Q: What chemical problem does a binder face on the bacterial DNA repair protein RecO?

A: The site is a greasy helical surface, rich in leucine and edged with lysines. A binder has to cover the leucines without stranding charge on them, and still suit the polar rim. The binder here is a nanobody. Its poses, contacts and rankings all come from a structure prediction model, not from measurements, and real binding may differ.

Q: Here are the two sequences, each numbered sequentially from its first residue.
Target, RecO: MSEIVKTEAIVLSKINFGDSSSIASLFTEDLGKISVIVKGARSPKSKYGRIVDPLNYLSVVLYKKESREIQLLSGADIIDHFITMKNDLSKLGFAYAVAELVKNLLAEHEVNKKVFKGIIKILSRLNSGEEKSEITFGRFFMFLLKETGYEIQIDSCAICGKDKFIDDLYYNFEKGLICGECKKTVVDNYDINLELLRYLNCLKTNESADTFSNLILRKAINFMENHLKYHMPDFKGISSLKLLNER
Starting nanobody: QVQLVESGGGLVQAGGSLRLSCAASESIDNLFLMGWFRQAPGPEREFVATIAFFDDGTYYRNSVKGRFTISRDNAKNTVYLQMNNMKPEDTAVYYCAALPFPGSSDPDSGLYWGQGTQVTVSS

Co-folded model of the target and the binder:
Amino acid sequence: MSEIVKTEAIVLSKINFGDSSSIASLFTEDLGKISVIVKGARSPKSKYGRIVDPLNYLSVVLYKKESREIQLLSGADIIDHFITMKNDLSKLGFAYAVAELVKNLLAEHEVNKKVFKGIIKILSRLNSGEEKSEITFGRFFMFLLKETGYEIQIDSCAICGKDKFIDDLYYNFEKGLICGECKKTVVDNYDINLELLRYLNCLKTNESADTFSNLILRKAINFMENHLKYHMPDFKGISSLKLLNER
Amino acid sequence: QVQLVESGGGLVQAGGSLRLSCAASESIDNLFLMGWFRQAPGPEREFVATIAFFDDGTYYRNSVKGRFTISRDNAKNTVYLQMNNMKPEDTAVYYCAALPFPGSSDPDSGLYWGQGTQVTVSS
């Protein structure tokens, strides 16, 4: 017996299926990550062909069966297709990076409404363009790490609890932030500086970050990527940033 | 595994035209985008042009807009770069790149590059 389900969704990918249909991967508010068949998606008169495109924010109606891996799309309406974002290669690359992180950090069918709302928020902010895309993405990356159990620990020294820093700083990916006085008690430290720490705090607290250099913006993304690589051995990095970030 | 094979490079005189091809080993319908980068003498590759396959969105470096056109042929799994009114500063090794969708069935998927093809524009 099919169940009719209405939920909001973001389209992660779409592939051709048969002569005229597509299979779309969706991240949904109410059902987590799912696959749907879009019958007739590639027909000239298709109602859904351009609606169910990657990175579109949709309201969808599904015929759901527990016995199937691929659900049937019954209806779809665009809430936002983020046209300004999609017309800018750099912004498109960061939107792709969001999808990469979601695919790596969330399991199939894992419902996470807070992360869903966070994705819609970052895509909307990338689309509006009021903040540098690196900063907007950095805020999402920090948020996602926290919500998935990989939070970067930067509030205080992990050993002594000190929370005001004027000297050399270190980071241990297992333990967290390490002050200069406690360095001797921890091996395998990663060097960090006060400017990077201040920027990471701005990302965490949603304060203005416009005064930081592009070097710091990139160092923060690299730092978060390395943190994730340490904790997830199968994570190889963020592919779209390598393509879009020239050396 | 996506393999990319570039062709069409060579020597051309200033003002001339050249067409590069990049054939993909998989259906390009399953890719998010493909594009061209180039590397002149020096350490950096620079963006030239890309095409996003889900909506055929095309993007160009400002210095090539109006002179270069990226296009695709799904039947051949091939992306083309038509380069017109070429200038000596277009001289470089041109690399094809592909970004697949973040696929659930291919845990090794990532960014792919071709081996490159030399383009030389004589004055």
């Amino acid at each position: 017996m099919s169940e009719i389900v209405k939920t909001e969704a973001i389209v992660l990918s779409k592939i051709n299926f048969g002569d005229s249909s597509s299979i779309a991967s969706l991240f949904t508010e109410d059902l987590g990550k799912i696959s749907v068949i879009v019958k007739g998606a590639r027909s000239p008169k298709s109602k859904y062909g351009r609606i169910v495109d990657p990175l579109n924010y949709l309201s969808v109606v599904l015929y759901k069966k527990e016995s199937r891996e691929i659900q049937l799309l019954s209806g779809a309406d665009i809430i936002d297709h983020f046209i300004t974002m999609k017309n800018d290669l750099s912004k498109l690359g960061f939107a792709y990076a969001v999808a990469e992180l979601v695919k790596n950090l969330l399991a199939e069918h894992e419902v996470n409404k807070k992360v869903f709302k966070g994705i819609i928020k970052i895509l909307s902010r990338l689309n509006s363009g009021e903040e540098k895309s690196e900063i907007t993405f950095g805020r999402f990356f920090m948020f996602l790490l926290k919500e998935t159990g990989y939070e970067i620990q930067i509030d205080s020294c992990a050993i002594c609890g000190k929370d005001k820093f004027i000297d050399d700083l270190y980071y241990n990916f297992e333990k967290g932030l390490i002050c200069g006085e406690c360095k001797k008690t921890v091996v395998d430290n990663y060097d960090i500086n006060l400017e990077l720490l201040r920027y990471l705090n701005c990302l965490k607290t949603n304060e203005s970050a416009d005064t930081f250099s592009n070097l710091i913006l990139r160092k923060a993304i690299n730092f978060m990527e390395n943190h994730l690589k340490y904790h997830m051995p199968d994570f190889k990095g963020i592919s779209s940033l390598k393509l879009l970030n020239e050396r | 595994q996506v393999q990319l094979v570039e062709s069409g490079g060579g020597l051309v005189q200033a003002g001339g035209s050249l067409r590069l091809s990049c054939a993909a080993s998989e259906s390009i319908d399953n890719l998010f985008l493909m594009g061209w980068f180039r590397q002149a003498p020096g350490p950096e590759r620079e963006f030239v042009a890309t095409i996003a396959f889900f909506d055929d969105g095309t993007y160009y470096r400002n210095s090539v807009k109006g002179r270069f056109t990226i296009s695709r042929d799904n039947a051949k799994n091939t992306v083309y770069l038509q380069m017109n009114n070429m200038k000596p500063e277009d001289t470089a090794v041109y690399y094809c790149a592909a970004l697949p969708f973040p696929g659930s069935s291919d845990p090794d998927s990532g960014l792919y590059w071709g081996q490159g093809t030399q383009v030389t524009v004589s004055s």

Q: Take L111V first. L111 lies late in CDR3 and rests against the target's L243. What does the shorter side chain do?

A: Computed binding goes up by a large margin, so V111 joins the running best. V111 still meets L243, while the binder's L33 loses its own contact there. One contact kept and one lost don't explain the gain. A slightly smaller greasy residue may simply fit better.

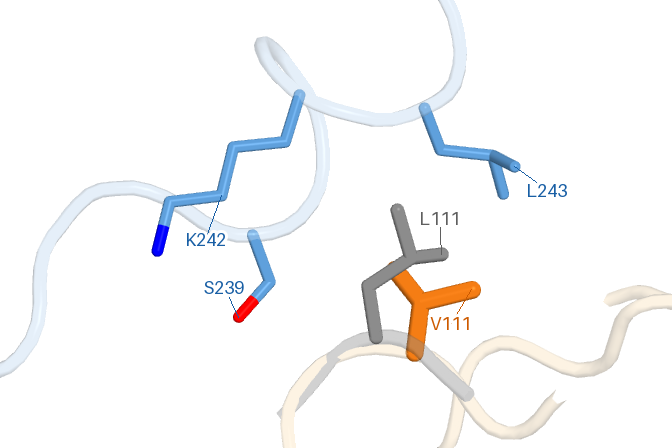
Close-up of L111V, with the old side chain in gray, the new one in orange and the target's S239, K242 and L243 in blue. The close-ups each come from a single predicted structure, whose polar contacts are dashed; the text follows the consensus of the predictions, so the two can differ.

Q: Next is G103M, also in CDR3. The glycine has only a glancing contact with the target's K103. Does a long, greasy side chain find something to hold?

A: The score hardly moves, and the running best keeps G103. M103 makes only slight contact with the target's S13 and K103. The likely reason is that a flexible, greasy chain gains little beside a serine and a lysine.

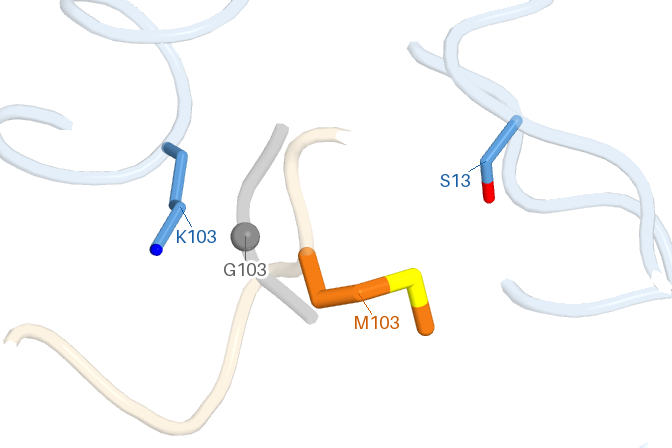
Close-up of G103M, with the target's S13 and K103 drawn.

Q: Then F32M, in CDR1. F32 sits against the target's L55, L92 and Y96. Methionine is greasy too, so can it stand in?

A: It is expected to be a far weaker binder, and F32 stays. The model settles on no confident placement for this variant, so there are no new contacts to read. Methionine keeps the grease but loses the aromatic ring, which probably matters beside Y96 and the leucines.

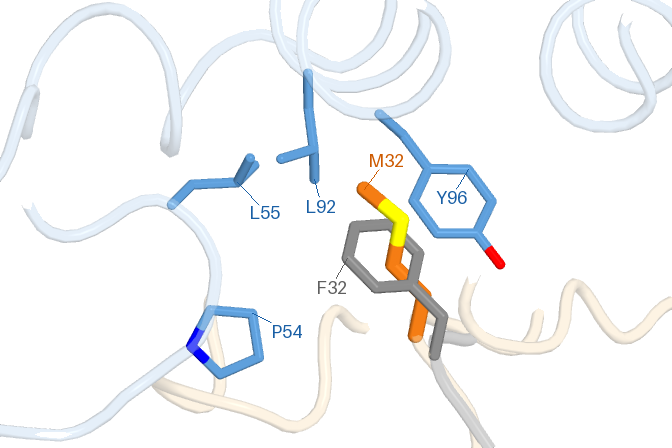
Close-up of F32M, with the target's P54, L55, L92 and Y96 drawn.

Q: D55L is in CDR2. D55 lies near the target's K86, an acid beside a base, but the contact is slight. What happens when the charge goes?

A: The variant is superior by the score, and L55 is carried forward. The new leucine lies against K86, though the neighboring F54 loses its contact with the target's L92. A lysine has a long carbon chain below its charge, and leucine can probably cover that better than the short aspartate did.

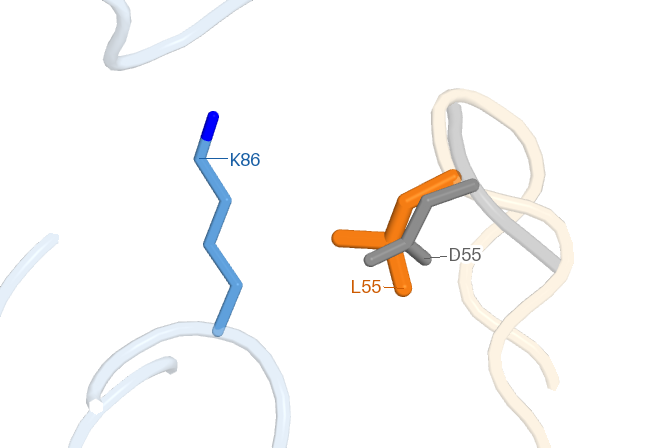
Close-up of D55L, with the target's K86 drawn.

Q: Now G103M again, this time with L55 in the running best. G103 still has just a faint contact with the target's K103. Does the new background change the answer?

A: No, the two designs come out level in the prediction, and G103 remains. M103 brushes the target's S13, S25 and K103, and the binder's L99 picks up L243. Those additions don't register in the ranking, perhaps because the methionine's own contacts are so slight.

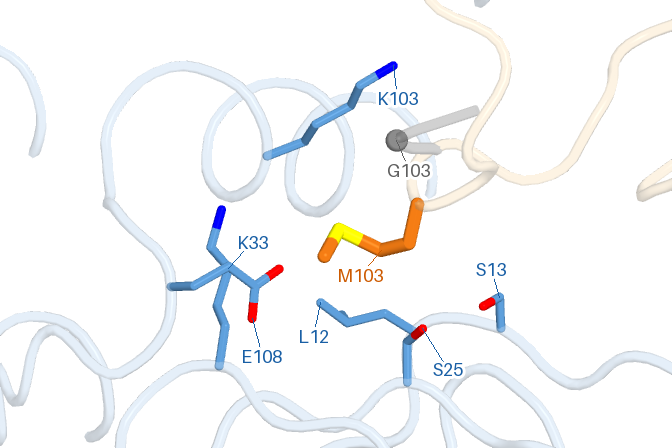
Close-up of G103M on the updated design, with the target's L12, S13, S25, K33, K103 and E108 drawn.

Q: What about L33Y in CDR1? L33 is lightly in touch with the target's L89, L243 and L244. Would a larger ring fill the space?

A: This mutation is expected to hurt badly, so L33 is kept. Y33 does sit against L243, but the whole predicted pose shifts. Tyrosine is bulkier than leucine and carries a polar hydroxyl, so it may not fit this greasy spot without pushing the binder out of place.

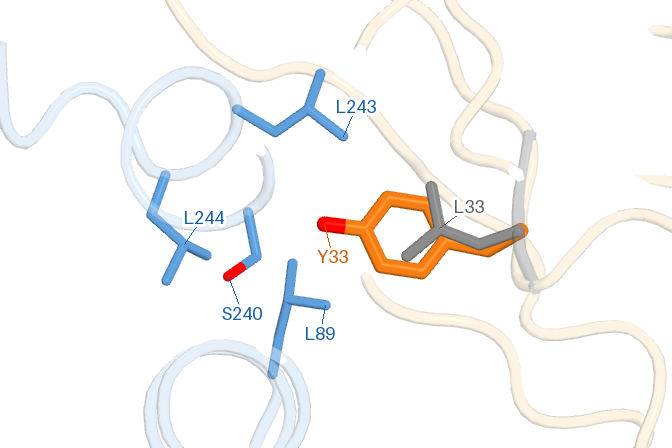
Close-up of L33Y, with the target's L89, S240, L243 and L244 drawn.

Q: F101L changes CDR3, where F101 rests on the target's S13 and P54. Is the ring needed here?

A: Apparently not, as computed binding is essentially unchanged, and the running best keeps F101. L101 holds on to S13 and trades P54 for I15. One greasy residue replaces another, which may be why the prediction is indifferent.

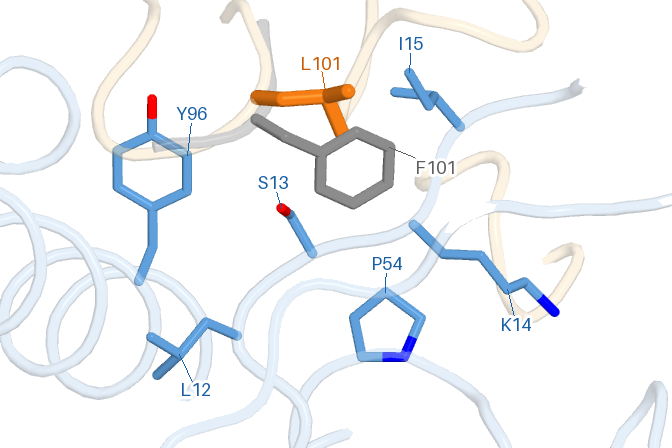
Close-up of F101L, with the target's L12, S13, K14, I15, P54 and Y96 drawn.

Q: Y59P, in CDR2, looks more drastic. The Y59 side chain hydrogen-bonds to the backbone of the target's K86, and it also sits against N87, L89 and L92. What does losing it cost?

A: Almost nothing by the score, though there is no gain either, so Y59 stays. P59 keeps only the contact with L89. The hydrogen bond therefore looks dispensable in the model, and a small nonpolar residue over L89 may be enough.

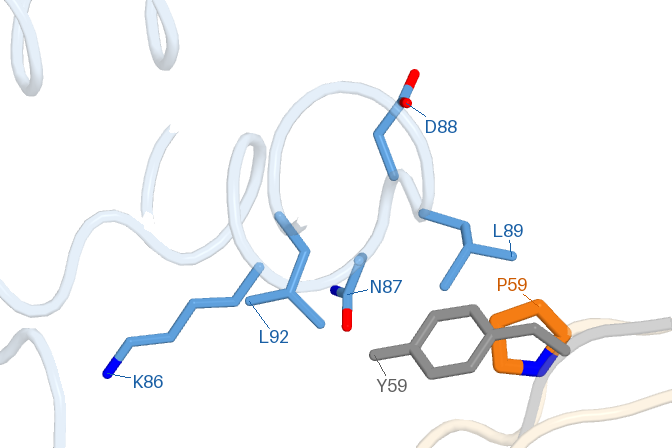
Close-up of Y59P, with the target's K86, N87, D88, L89 and L92 drawn.

Q: In G110Y, a CDR3 glycine lightly touching the target's S239 becomes a tyrosine. Can the loop take it?

A: Computed binding goes down steeply, and G110 is retained. The model offers no trustworthy pose, so the contacts can't say what fails. Size is the plain suspect, since a large side chain appears where there was none.

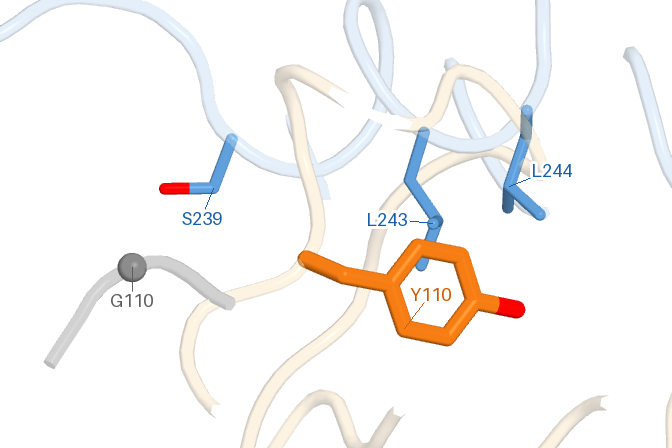
Close-up of G110Y laid onto the earlier design's pose, with the target's S239, L243 and L244 drawn.

Q: G103E puts an acid at the CDR3 position whose glycine just reaches the target's K103. Does opposite charge help?

A: It makes no real difference to the ranking, and G103 stays in the running best. E103 has the same slight contact with K103. Opposite charges should attract, but with so little contact the effect is probably too weak to show.

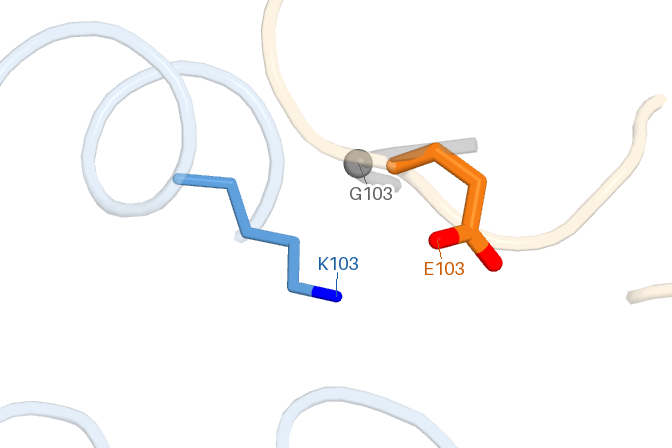
Close-up of G103E, with the target's K103 drawn.

Q: Back to F101, still against the target's S13 and P54. What does F101P do, with a smaller and stiffer residue?

A: It is expected to be a stronger binder, and P101 enters the running best. Yet its contacts look thinner: P101 only grazes the target's S13, I15 and Y96, and the binder's F32 lets go of the target's L55. The contacts don't account for the gain. Proline's rigidity may help hold the loop ready, but that is a guess.

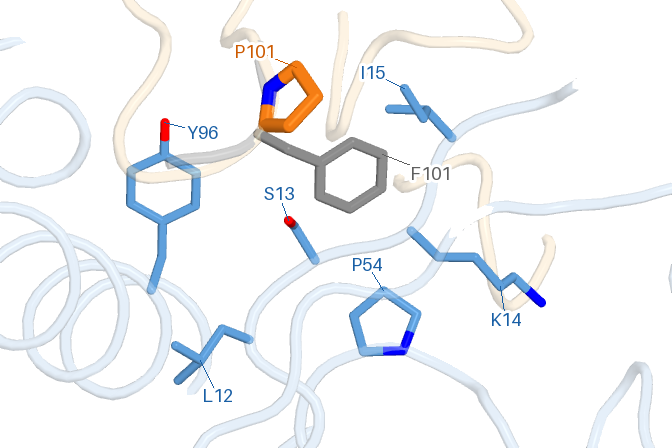
Close-up of F101P, with the target's L12, S13, K14, I15, P54 and Y96 drawn.

Q: Y59D returns to CDR2. Y59 still hydrogen-bonds to the backbone of the target's K86 and sits against N87 and L89. Could an acid work next to that lysine?

A: The variant is far inferior by the score, so Y59 is kept. No reliable pose emerges. Losing the hydrogen bond is a poor explanation, since Y59P lost it as well and held level, although on an earlier background. More likely, a charged side chain is unwelcome over L89.

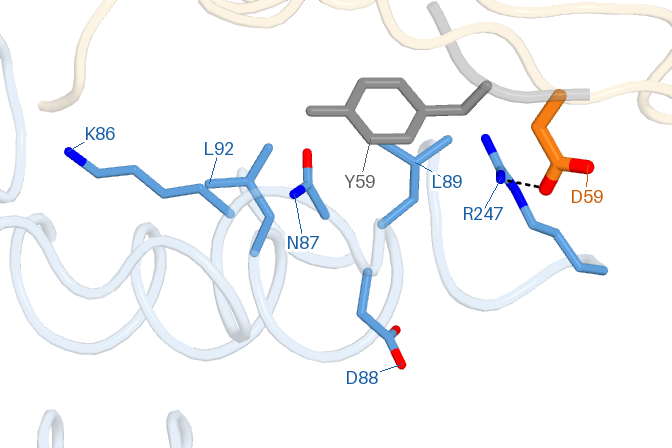
Close-up of Y59D, with the target's K86, N87, D88, L89, L92 and R247 drawn.

Q: L99F enlarges a CDR3 leucine that lies against the target's Y96, S239 and S240. Does a ring pair well with Y96?

A: The mutation is expected to hurt, and L99 stays. F99 abandons all three residues for L243. Around it, L33 gains L243, V111 swaps L243 for K242, and W113 loses L243. The larger ring probably doesn't fit where leucine did, so its neighbors rearrange.

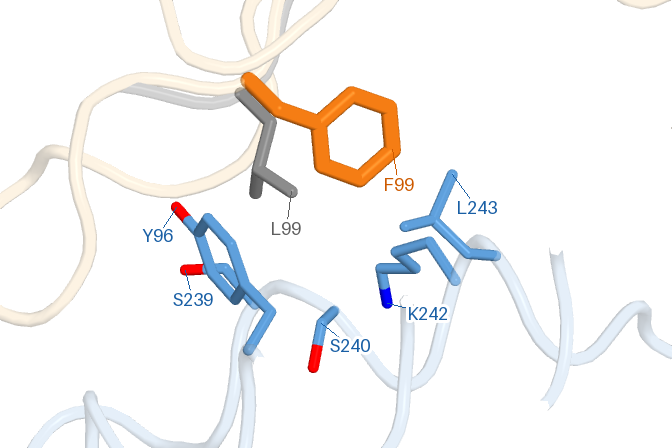
Close-up of L99F, with the target's Y96, S239, S240, K242 and L243 drawn.

Q: G103F tests the CDR3 glycine once more, now with faint contacts to the target's E100 and K103. Is a big aromatic any use?

A: It is predicted to be a weaker binder, and G103 remains. That happens despite more contact: F103 reaches the target's L12, S25, K33 and K103, and S104 gains a backbone hydrogen bond to K103. The contacts don't explain the loss. A bulky ring among lysines and a serine may be a poor match.

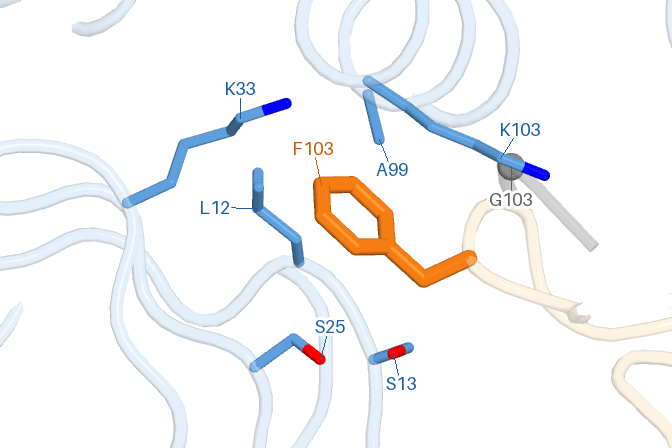
Close-up of G103F, with the target's L12, S13, S25, K33, A99 and K103 drawn.

Q: P107R places a positive charge in CDR3, where P107 is barely within reach of the target's K236. Do the like charges clash?

A: Not noticeably, since the ranking stays about where it was, and P107 is kept. R107 has the same marginal contact with K236. The position is probably too far out for its charge to matter much.

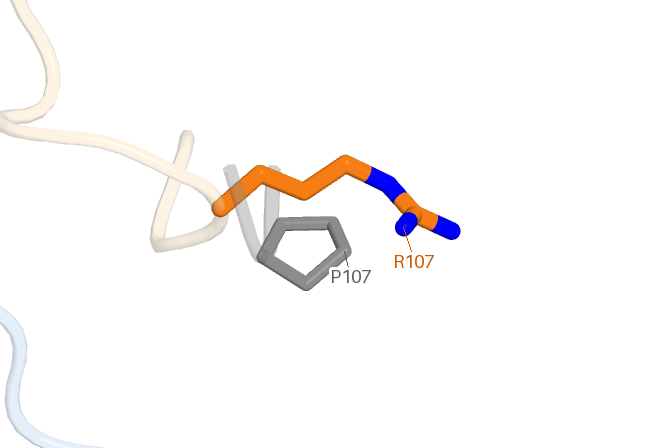
Close-up of P107R, where no target residue is close enough to be drawn.

Q: And F32P in CDR1? F32 now lies against the target's L92 and Y96.

A: Computed binding falls drastically, and F32 holds its place. Again the model finds no pose it trusts. As with F32M, the aromatic ring is gone, and that shared loss is the simplest reading of both results.

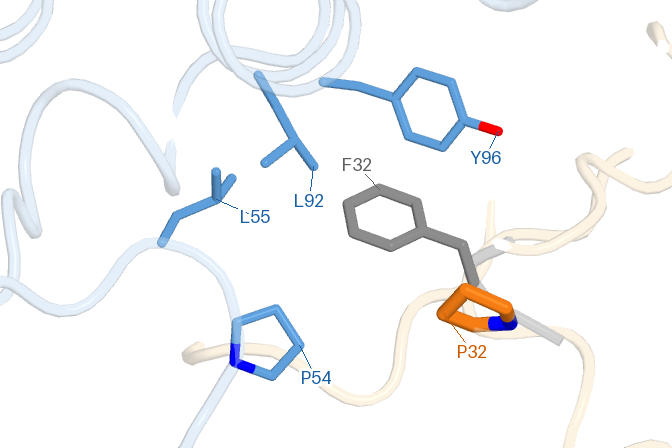
Close-up of F32P laid onto the earlier design's pose, with the target's P54, L55, L92 and Y96 drawn.

Q: Which design stands as the best overall?

A: The one carrying L111V, D55L and F101P, which is predicted to bind far more strongly than the starting nanobody.
Best design: QVQLVESGGGLVQAGGSLRLSCAASESIDNLFLMGWFRQAPGPEREFVATIAFFLDGTYYRNSVKGRFTISRDNAKNTVYLQMNNMKPEDTAVYYCAALPPPGSSDPDSGVYWGQGTQVTVSS

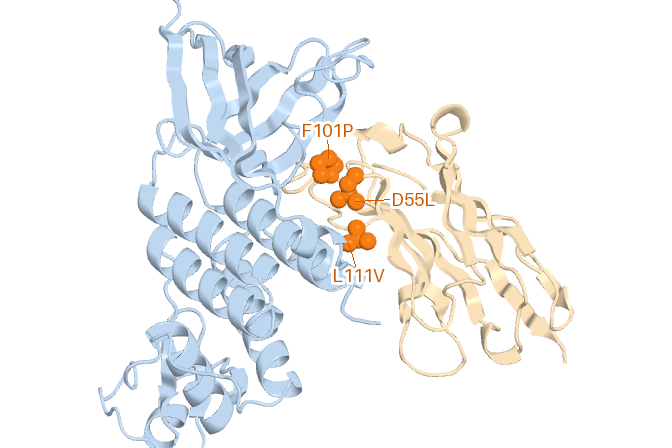
The whole final complex, with the target in pale blue, the binder in pale orange and the side chains that differ from the start as orange spheres.

Q: So what does this target want from a binder?

A: The predictions favor an aromatic residue at 32, against the target's L92 and Y96; neither methionine nor proline replaces F32. They favor leucine at 33 and 99, where the larger rings tried did worse, and a small residue at 110. At 111, near S239 and L243, valine is preferred to leucine.

In CDR2, a greasy residue at 55 suits K86 better than an acid does. At 59, over L89, tyrosine and proline rank alike, while aspartate is to be avoided. At 101, proline outranks phenylalanine, for reasons the contacts leave open, and leucine brings no gain.

The edge is more forgiving. Position 103 accepts methionine or glutamate without benefit but not phenylalanine, and arginine at 107 changes little. P100 and P102 make backbone hydrogen bonds to Y96 and K103, but neither was varied, so their importance is untested. Overall, the model rewards greasy side chains of the right size over the leucines, and more contact does not always mean stronger predicted binding.